The starting design is a 112-residue nanobody that sits against the copper chaperone PCu(A)C from Gammaproteobacteria, reaching the target's strands and loops with all three CDRs and a little of its framework. All structures and binding effects described here are computed predictions, not measurements.

Target sequence: MKLKQMRLLLLSVVFFLSSCSNSNDSQIMITDINIIQPLPGKSISAGYFTLTNNTESLIEITKITSPDFESIQIHDSVLDEGIVKMQRIDSLQIKAKSRLVLENGGKHLMLIDKKNSSEMISLNFYEEEKLLISLKTNLTLRSK

Starting nanobody: EVQLVESGGGLVQAGGSLRLSCVASGIDISSMIMAWYRQPPGNERDWVATIIGGKTAYADSVKGRFTVSRDNAKNTLYLQMNSLEPEDTATYYCWDFIFDIWGQGTLVTVSS

Co-folded model of the target and the binder:
């Protein structure tokens, strides 16, 4: 007549807190990536993509690196009184639950001084010192 | 809208010189990466020269004979072509890296 009910209740809580952490949904996604073949004579490429922020916070991409290029810069095309000017910017900012498109005549990457002849390149995207996304892609041929 | 318009092509004898112009509208060329290409009759379009900032690069076939430059005040890209040979006969195009746009082209014919 001395069974303590407290022992049985403590064990049942452990079985149902295993929520799945393996979601197929990435909170931060890069899609439609297109890295153009380097310019003749200059080893410079343009890069385009769509960045989707499914998180509840602002995301700021402050650095992009590649083992295949000496440096990568973020640029923007700014309209000033009907004239487009290109300028370097320090980061890409993507509001919570939104997307940012890098495209011709807008924001883009400049990938500078390709170090090798590989068609496959690797890209690493950082928020300050935190690696957010790592991906590989093939170069795209210049059309026309 | 963004446009590039080439001019200055024509008929010239071998050993002669021409200066091509590419007038840009809708963009400020001082901040752009730009190039000259040429398409010989019946052939593919070949790279000629690139300019970025104050730096230039040239195809081996034109190095020492051709000079790319720009006048930012006139929003104009130039190609100075010296010591022309019949093999330089082509339609010459200017091109903008950021917008990936081409001009209409200007024909250069070099006669022997």
């Amino acid at each position: 007549m001395k069974l303590k009910q407290m022992r049985l209740l403590l064990l049942s809580v452990v079985f149902f807190l295993s929520s799945c952490s393996n979601s197929n949904d990435s909170q931060i996604m890069i899609t439609d990536i297109n890295i153009i073949q380097p310019l003749p004579g200059k080893s410079i490429s343009a890069g385009y993509f769509t960045l989707t922020n499914n998180t509840e916070s602002l995301i700021e991409i402050t650095k992009i690196t590649s083992p295949d290029f000496e440096s990568i810069q973020i640029h923007d095309s700014v309209l000033d009184e009907g004239i487009v000017k290109m300028q370097r910017i320090d980061s890409l900012q993507i509001k919570a639950k939104s997307r940012l498109v890098l495209e011709n005549g807008g924001k883009h990457l400049m990938l500078i001084d390709k170090k090798n002849s590989s068609e496959m390149i690797s890209l690493n995207f950082y928020e300050e010192e935190k690696l957010l996304i790592s991906l590989k892609t093939n170069l795209t041929l210049r059309s026309k | 809208e963004v446009q590039l318009v080439e001019s200055g092509g024509g008929l010239v004898q071998a050993g002669g010189s021409l200066r091509l112009s590419c007038v840009a509208s809708g963009i400020d060329i001082s901040s752009m990466i730009m190039a000259w290409y040429r398409q010989p009759p019946g052939n593919e379009r070949d790279w000629v020269a690139t300019i970025i900032g104050g730096k230039t690069a040239y195809a081996d076939s034109v190095k020492g004979r051709f000079t790319v430059s720009r006048d930012n005040a006139k929003n104009t890209l130039y190609l100075q072509m010296n010591s022309l040979e019949p093999e330089d006969t082509a339609t010459y195009y200017c091109w903008d890296f950021i917008f990936d746009i081409w001009g209409q082209g200007t024909l250069v014919t070099v006669s022997s």

Residues are numbered sequentially along each chain, not by an antibody scheme. In CDR1, Gly26 and Asp28 form backbone-to-backbone hydrogen bonds with target Val84, and Ser31 bonds to the backbone of target Met86. Binder Asp28 also rests on target Lys85, Met32 covers target Val84 through Met86, and Ile33 meets target Met110.

Framework Trp47 and the CDR2 residues Ile52 and Ala57 lie along the target loop from Pro40 to Lys42. In CDR3, Trp95 and Phe97 share target Leu39 and Arg142, with Phe97 also touching target Ser45 and Ala46. Binder Ile98 leans on target Met86 and His108, and binder Phe99 on target Val84 and Gly105.

Each candidate carries one or two binder mutations and is compared with the reference, the best design so far, from which it is made. We begin with the starting design in that role.

With tyrosine in place of Phe97, the binder is predicted to roughly match the reference. The ring keeps its partners, adds target Ile36 and forms hydrogen bonds with target Ala46 and Arg142, while binder Ile33 and Ile52 pick up target Leu39. Why do the extra contacts bring no gain? One possibility is that taking a hydroxyl out of water costs about as much as they return. Phe97 stays.

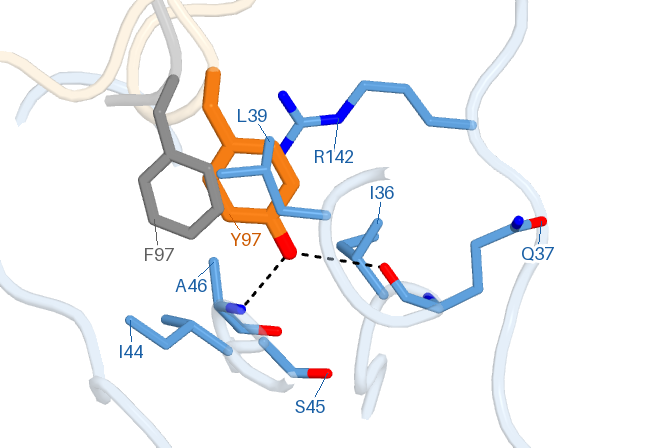
Tyrosine (orange) in place of binder Phe97 (gray), with target residues in blue, including Ile36, Leu39, Ala46 and Arg142. In every panel, a dashed line is a polar contact in that particular model; the text goes by what most predictions agree on, which may be fewer bonds.

For threonine in place of Ile27, predicted binding is lower. This CDR1 isoleucine only grazes target Ile83 and Val84, and the candidate cannot be placed reliably on the target, so contacts do not explain the loss. The isoleucine may support the loop shape that lets its two neighbours bond to target Val84. It is retained.

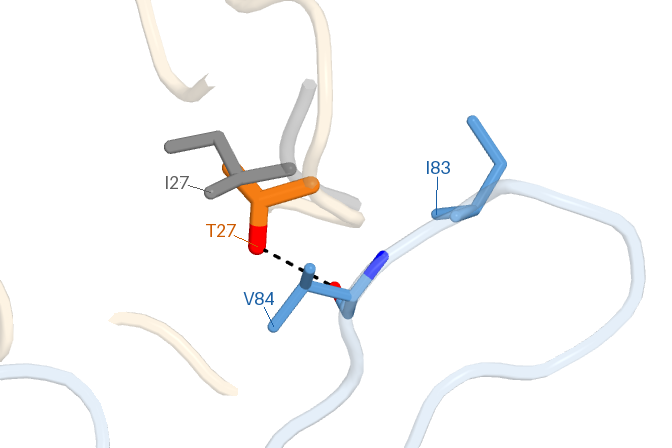
Threonine in place of binder Ile27, beside target Ile83 and Val84.

Valine in place of Ala57, together with lysine in place of Phe97, yields a binder expected to grip less firmly than the reference. The alanine lies against target Gly41 and Lys42, and the phenylalanine against a patch that includes target Leu39 and Arg142. There is no trustworthy model of the new contacts. A positive charge seems ill suited to a partly hydrophobic site beside an arginine, but either mutation could be responsible, and neither is kept.

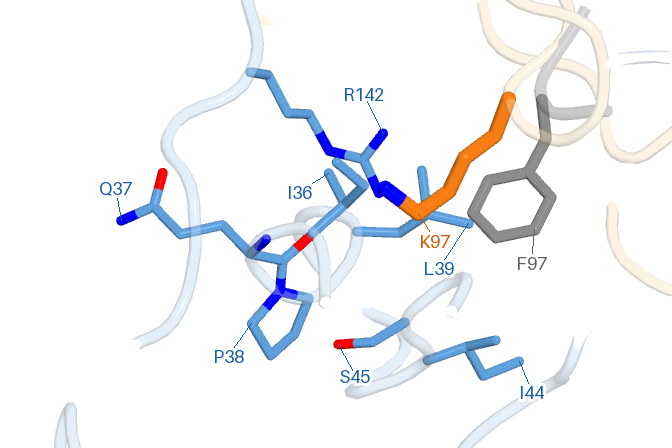
Lysine in place of binder Phe97, laid onto the earlier design's pose, with target residues including Ile36, Leu39, Ile44 and Arg142.

With serine in place of Ile27 and valine in place of Ala57, the binder is predicted to underperform the reference. Its position on the target is again uncertain. Small polar residues at 27 have now appeared in two weaker candidates, which fits a structural role for isoleucine. Valine might crowd target Gly41 and Lys42, but we have not seen it alone. Both mutations are dropped.

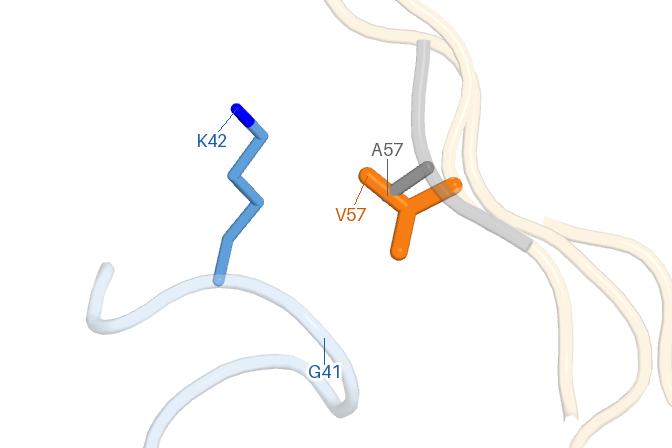
Valine in place of binder Ala57, beside target Gly41 and Lys42.

For phenylalanine in place of Lys55, computed binding is higher. The CDR2 lysine only brushes target Lys42, whereas the ring lies against both Gly41 and Lys42. The mutation plausibly removes a repulsion between like charges and offers a flat surface to the hydrocarbon part of the target's lysine. Elsewhere, binder Thr50 gains a hydrogen bond to the backbone of target Pro40, and binder Phe97 and Ile98 reach target Met110. This candidate becomes the reference.

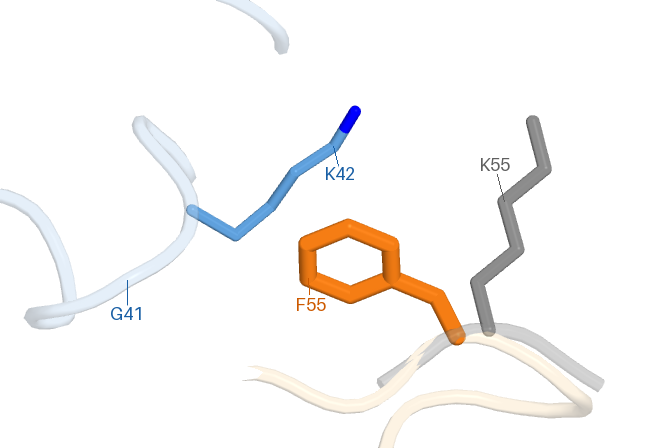
Phenylalanine in place of binder Lys55, with target Gly41 and Lys42.

Tyrosine in place of Phe97, now alongside Phe55, yields a binder modelled to grip about as firmly as the reference. The tyrosine hydrogen-bonds to the backbone of target Gln37, Ile44 and Ala46 and touches Ile36, but gives up the phenylalanine's packing against target Ile44 and Met110. Polar gains appear to offset nonpolar losses, and the reference is unchanged.

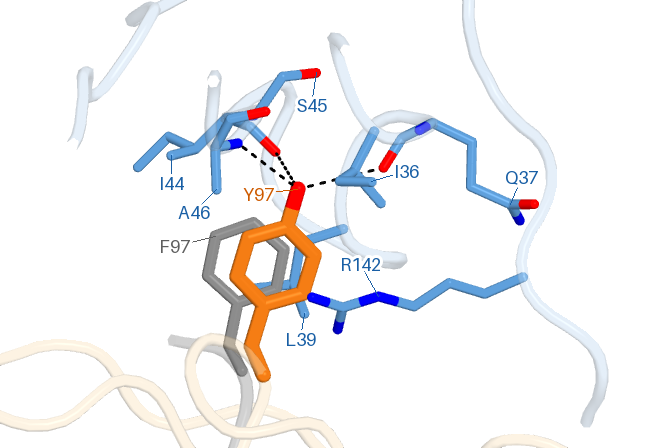
Tyrosine in place of binder Phe97, with target residues including Gln37, Leu39, Ile44 and Ala46.

With histidine in place of Phe97, the binder is predicted to fall far below the reference. Phenylalanine is surrounded here by target Leu39, Ile44, Ser45, Ala46, Met110 and Arg142, while the histidine candidate has no dependable placement. Because this is a single mutation, we can infer that aromaticity alone is not enough: a smaller, more polar ring probably serves this largely hydrophobic site poorly. Phe97 remains.

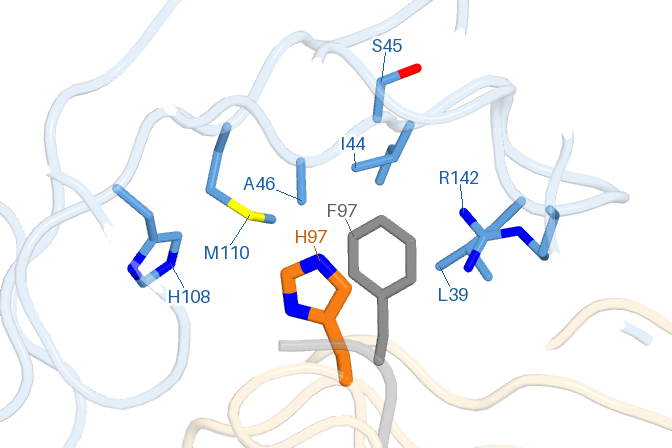
Histidine in place of binder Phe97, with target residues including Leu39, Ile44, Ala46 and Met110.

For valine in place of Phe97 with methionine in place of Ile98, predicted binding is far lower. The pair removes both the large ring and an isoleucine that rests on target Met86, His108 and Met110, and the resulting complex is too uncertain to read. Valine may be too short to fill the ring's space, although its effect cannot be separated from the methionine's. Neither is carried forward.

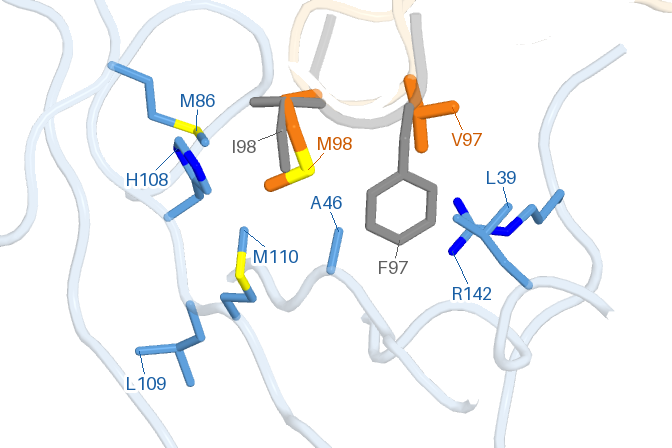
Valine in place of binder Phe97 and methionine in place of Ile98, with target residues including Leu39, Met86, His108 and Met110.

Leucine in place of Ile98 yields a binder expected to grip more firmly than the reference. It keeps target Met86, exchanges target His108 and Met110 for Gly105, and forms a backbone-to-backbone hydrogen bond with that glycine. Leucine branches one carbon farther from the main chain than isoleucine, which may let the backbones approach. The gain comes even though binder Phe97 loses its contacts with target Ser45 and Arg142. Leu98 joins the reference.

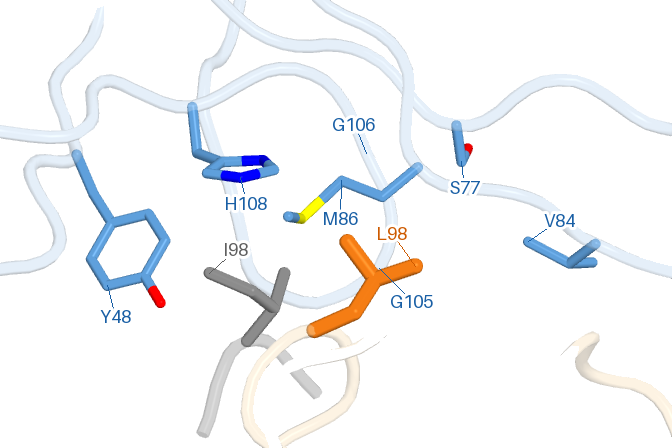
Leucine in place of binder Ile98, with target residues including Met86, Gly105 and His108.

With arginine in place of Gly26 and aspartate in place of Gly54, the binder is predicted to outperform the reference. Arg26 preserves the backbone pairing with target Val84 and adds a hydrogen bond to the backbone of target Gly82. Position 54 makes no lasting target contact before or after. The arginine offers the more visible explanation, but the aspartate could act through charge or loop shape, so the credit belongs to the pair. Both are carried forward.

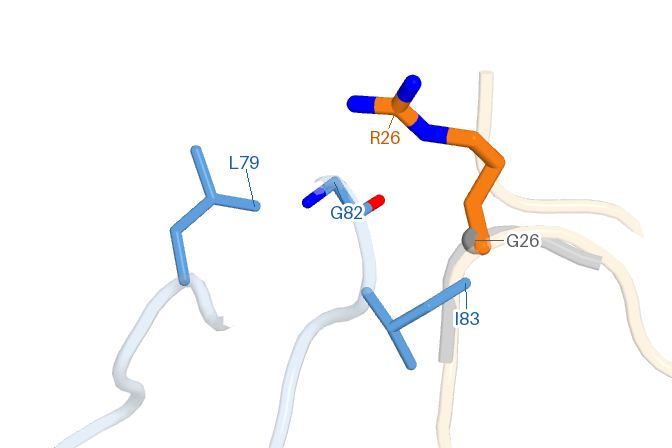
Arginine in place of binder Gly26, with target Leu79, Gly82 and Ile83.

For tyrosine in place of Phe97 in this new reference, computed binding is lower. Tyrosine adds contacts with target Ile36, Ser45 and Arg142 and bonds to the backbone of Ala46, but leaves target Ile44 and Met110. This time binder Leu98 also loses its backbone bond to target Gly105, which may be why a previously neutral mutation now carries a cost. The effect of a mutation can depend on its neighbours. Phe97 is kept.

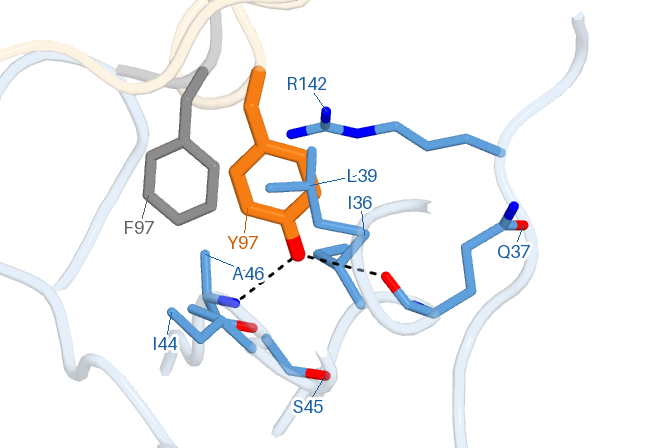
Tyrosine in place of binder Phe97, with target residues including Ile36, Ile44, Ala46 and Arg142.

Glycine in place of Asp100 yields a binder predicted to hold about as firmly as the reference. The CDR3 aspartate merely skims target Asn104 and Ser143, and glycine has no persistent partner. Binder Trp95 also loses touch with target Arg142, at no evident cost. These contacts seem peripheral, and the reference keeps Asp100.

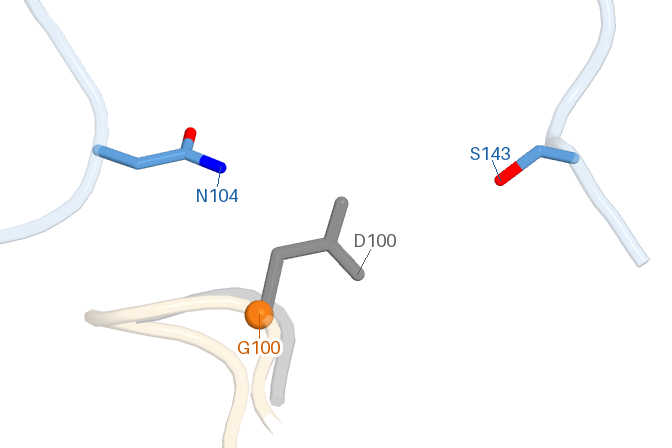
Glycine in place of binder Asp100, near target Asn104 and Ser143.

With histidine in place of Leu98, the binder is expected to be about level with the reference. Histidine retains the contact with target Met86 and the backbone bond to Gly105, and trades packing against target Ser77 and Gly105 for packing and a hydrogen bond with His108. Elsewhere, binder Phe99 gains target Met86, while binder Met32, Ile33 and Thr50 each give up a contact. That such different side chains fare alike suggests their shared backbone bond matters. Leu98 stays.

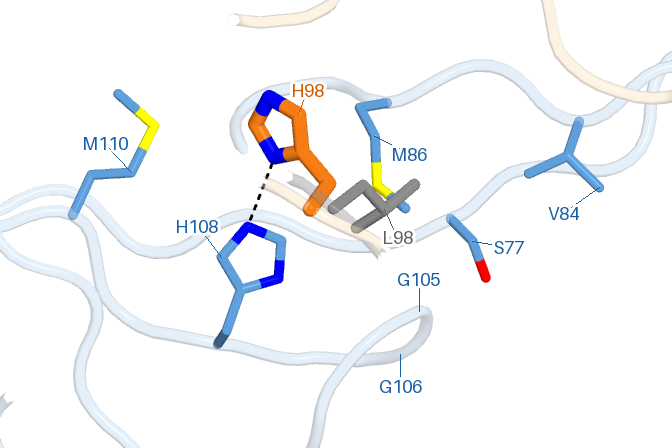
Histidine in place of binder Leu98, with target residues including Ser77, Met86, Gly105 and His108.

For valine in place of Met32 with glycine in place of Ile52, predicted binding is higher. Both positions lose contact: methionine spans target Val84 through Met86 whereas valine scarcely reaches Met86, and glycine gives up the isoleucine's hold on target Lys42. Around them, binder Ser31 gains target Lys85, binder Ile33 moves from target Met86 to Leu39, and binder Phe55 gains target Ile44. Binder Thr50 and Trp95 lose target Pro40 and Arg142, respectively. Smaller side chains may let their neighbours settle more favorably, though we cannot tell which mutation is responsible. Both enter the reference.

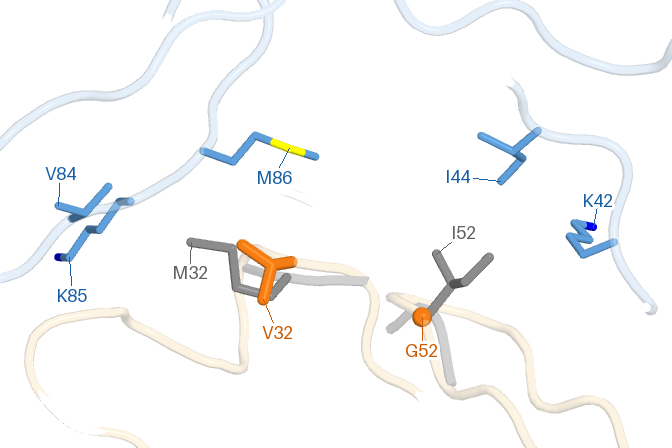
Valine in place of binder Met32 and glycine in place of Ile52, with target Lys42, Ile44, Val84, Lys85 and Met86.

Asparagine in place of Asp100 yields a binder modelled to grip about as firmly as the reference. Either side chain makes only glancing contact with target Asn104. As with glycine, removing the charge here seems to matter little, and Asp100 is retained.

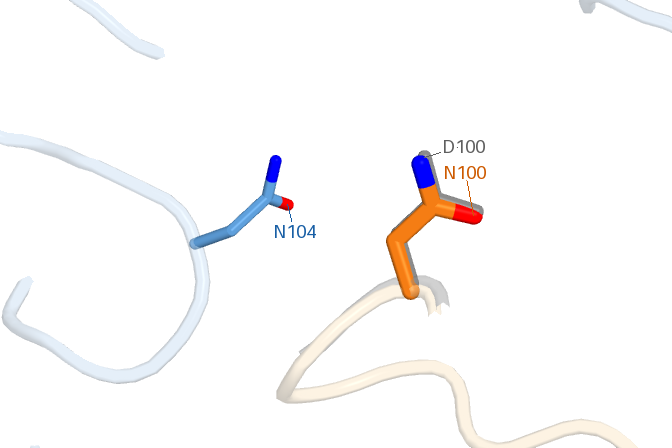
Asparagine in place of binder Asp100, near target Asn104.

The best design overall therefore carries Arg26, Val32, Gly52, Asp54, Phe55 and Leu98. It is predicted to bind far better than the starting design, and its interface is modelled with confidence.

Final nanobody: EVQLVESGGGLVQAGGSLRLSCVASRIDISSVIMAWYRQPPGNERDWVATIGGDFTAYADSVKGRFTVSRDNAKNTLYLQMNSLEPEDTATYYCWDFLFDIWGQGTLVTVSS

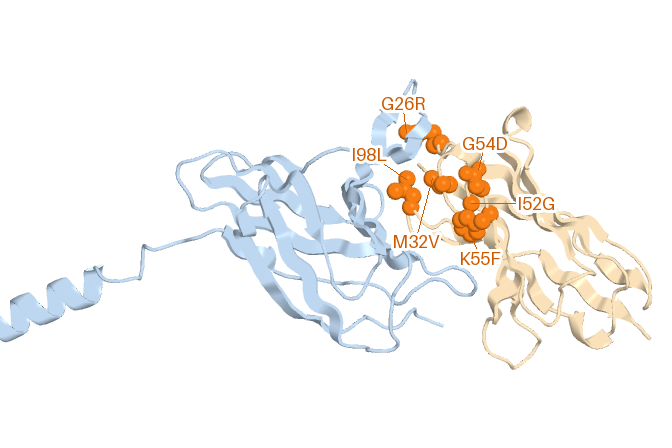
The whole final complex, with the target in pale blue, the binder in pale orange and the side chains that differ from the start as orange spheres.

What does this target want from a binder? The predictions favor hydrogen bonds to its backbone combined with hydrophobic packing. In CDR1, Arg26, Asp28 and Ser31 bond to the target's main chain at Gly82, Val84 and Met86. In CDR3, phenylalanine is favored at 97, against target Leu39, Ile44, Ala46 and Met110, with binder Trp95 and Phe99 packing on either side. Position 98 does best with leucine or histidine, which both touch target Met86 and allow a backbone bond to Gly105. Along the target stretch from Pro40 to Ile44, where binder Trp47 and Ala57 also sit, an aromatic ring at 55 is preferred to lysine. Arg26 with Asp54, and the smaller Val32 with Gly52, are supported only as pairs.

The predictions argue against replacing binder Ile27 with a small polar residue, despite its slight contact, and against smaller or charged residues at 97, although only threonine and histidine, respectively, are tested alone. Tyrosine at 97 is neutral at best, for all its added hydrogen bonds. Valine at 57 appears only in weaker pairs, so alanine is the safer choice there, while position 100 tolerates the loss of its charge or its side chain.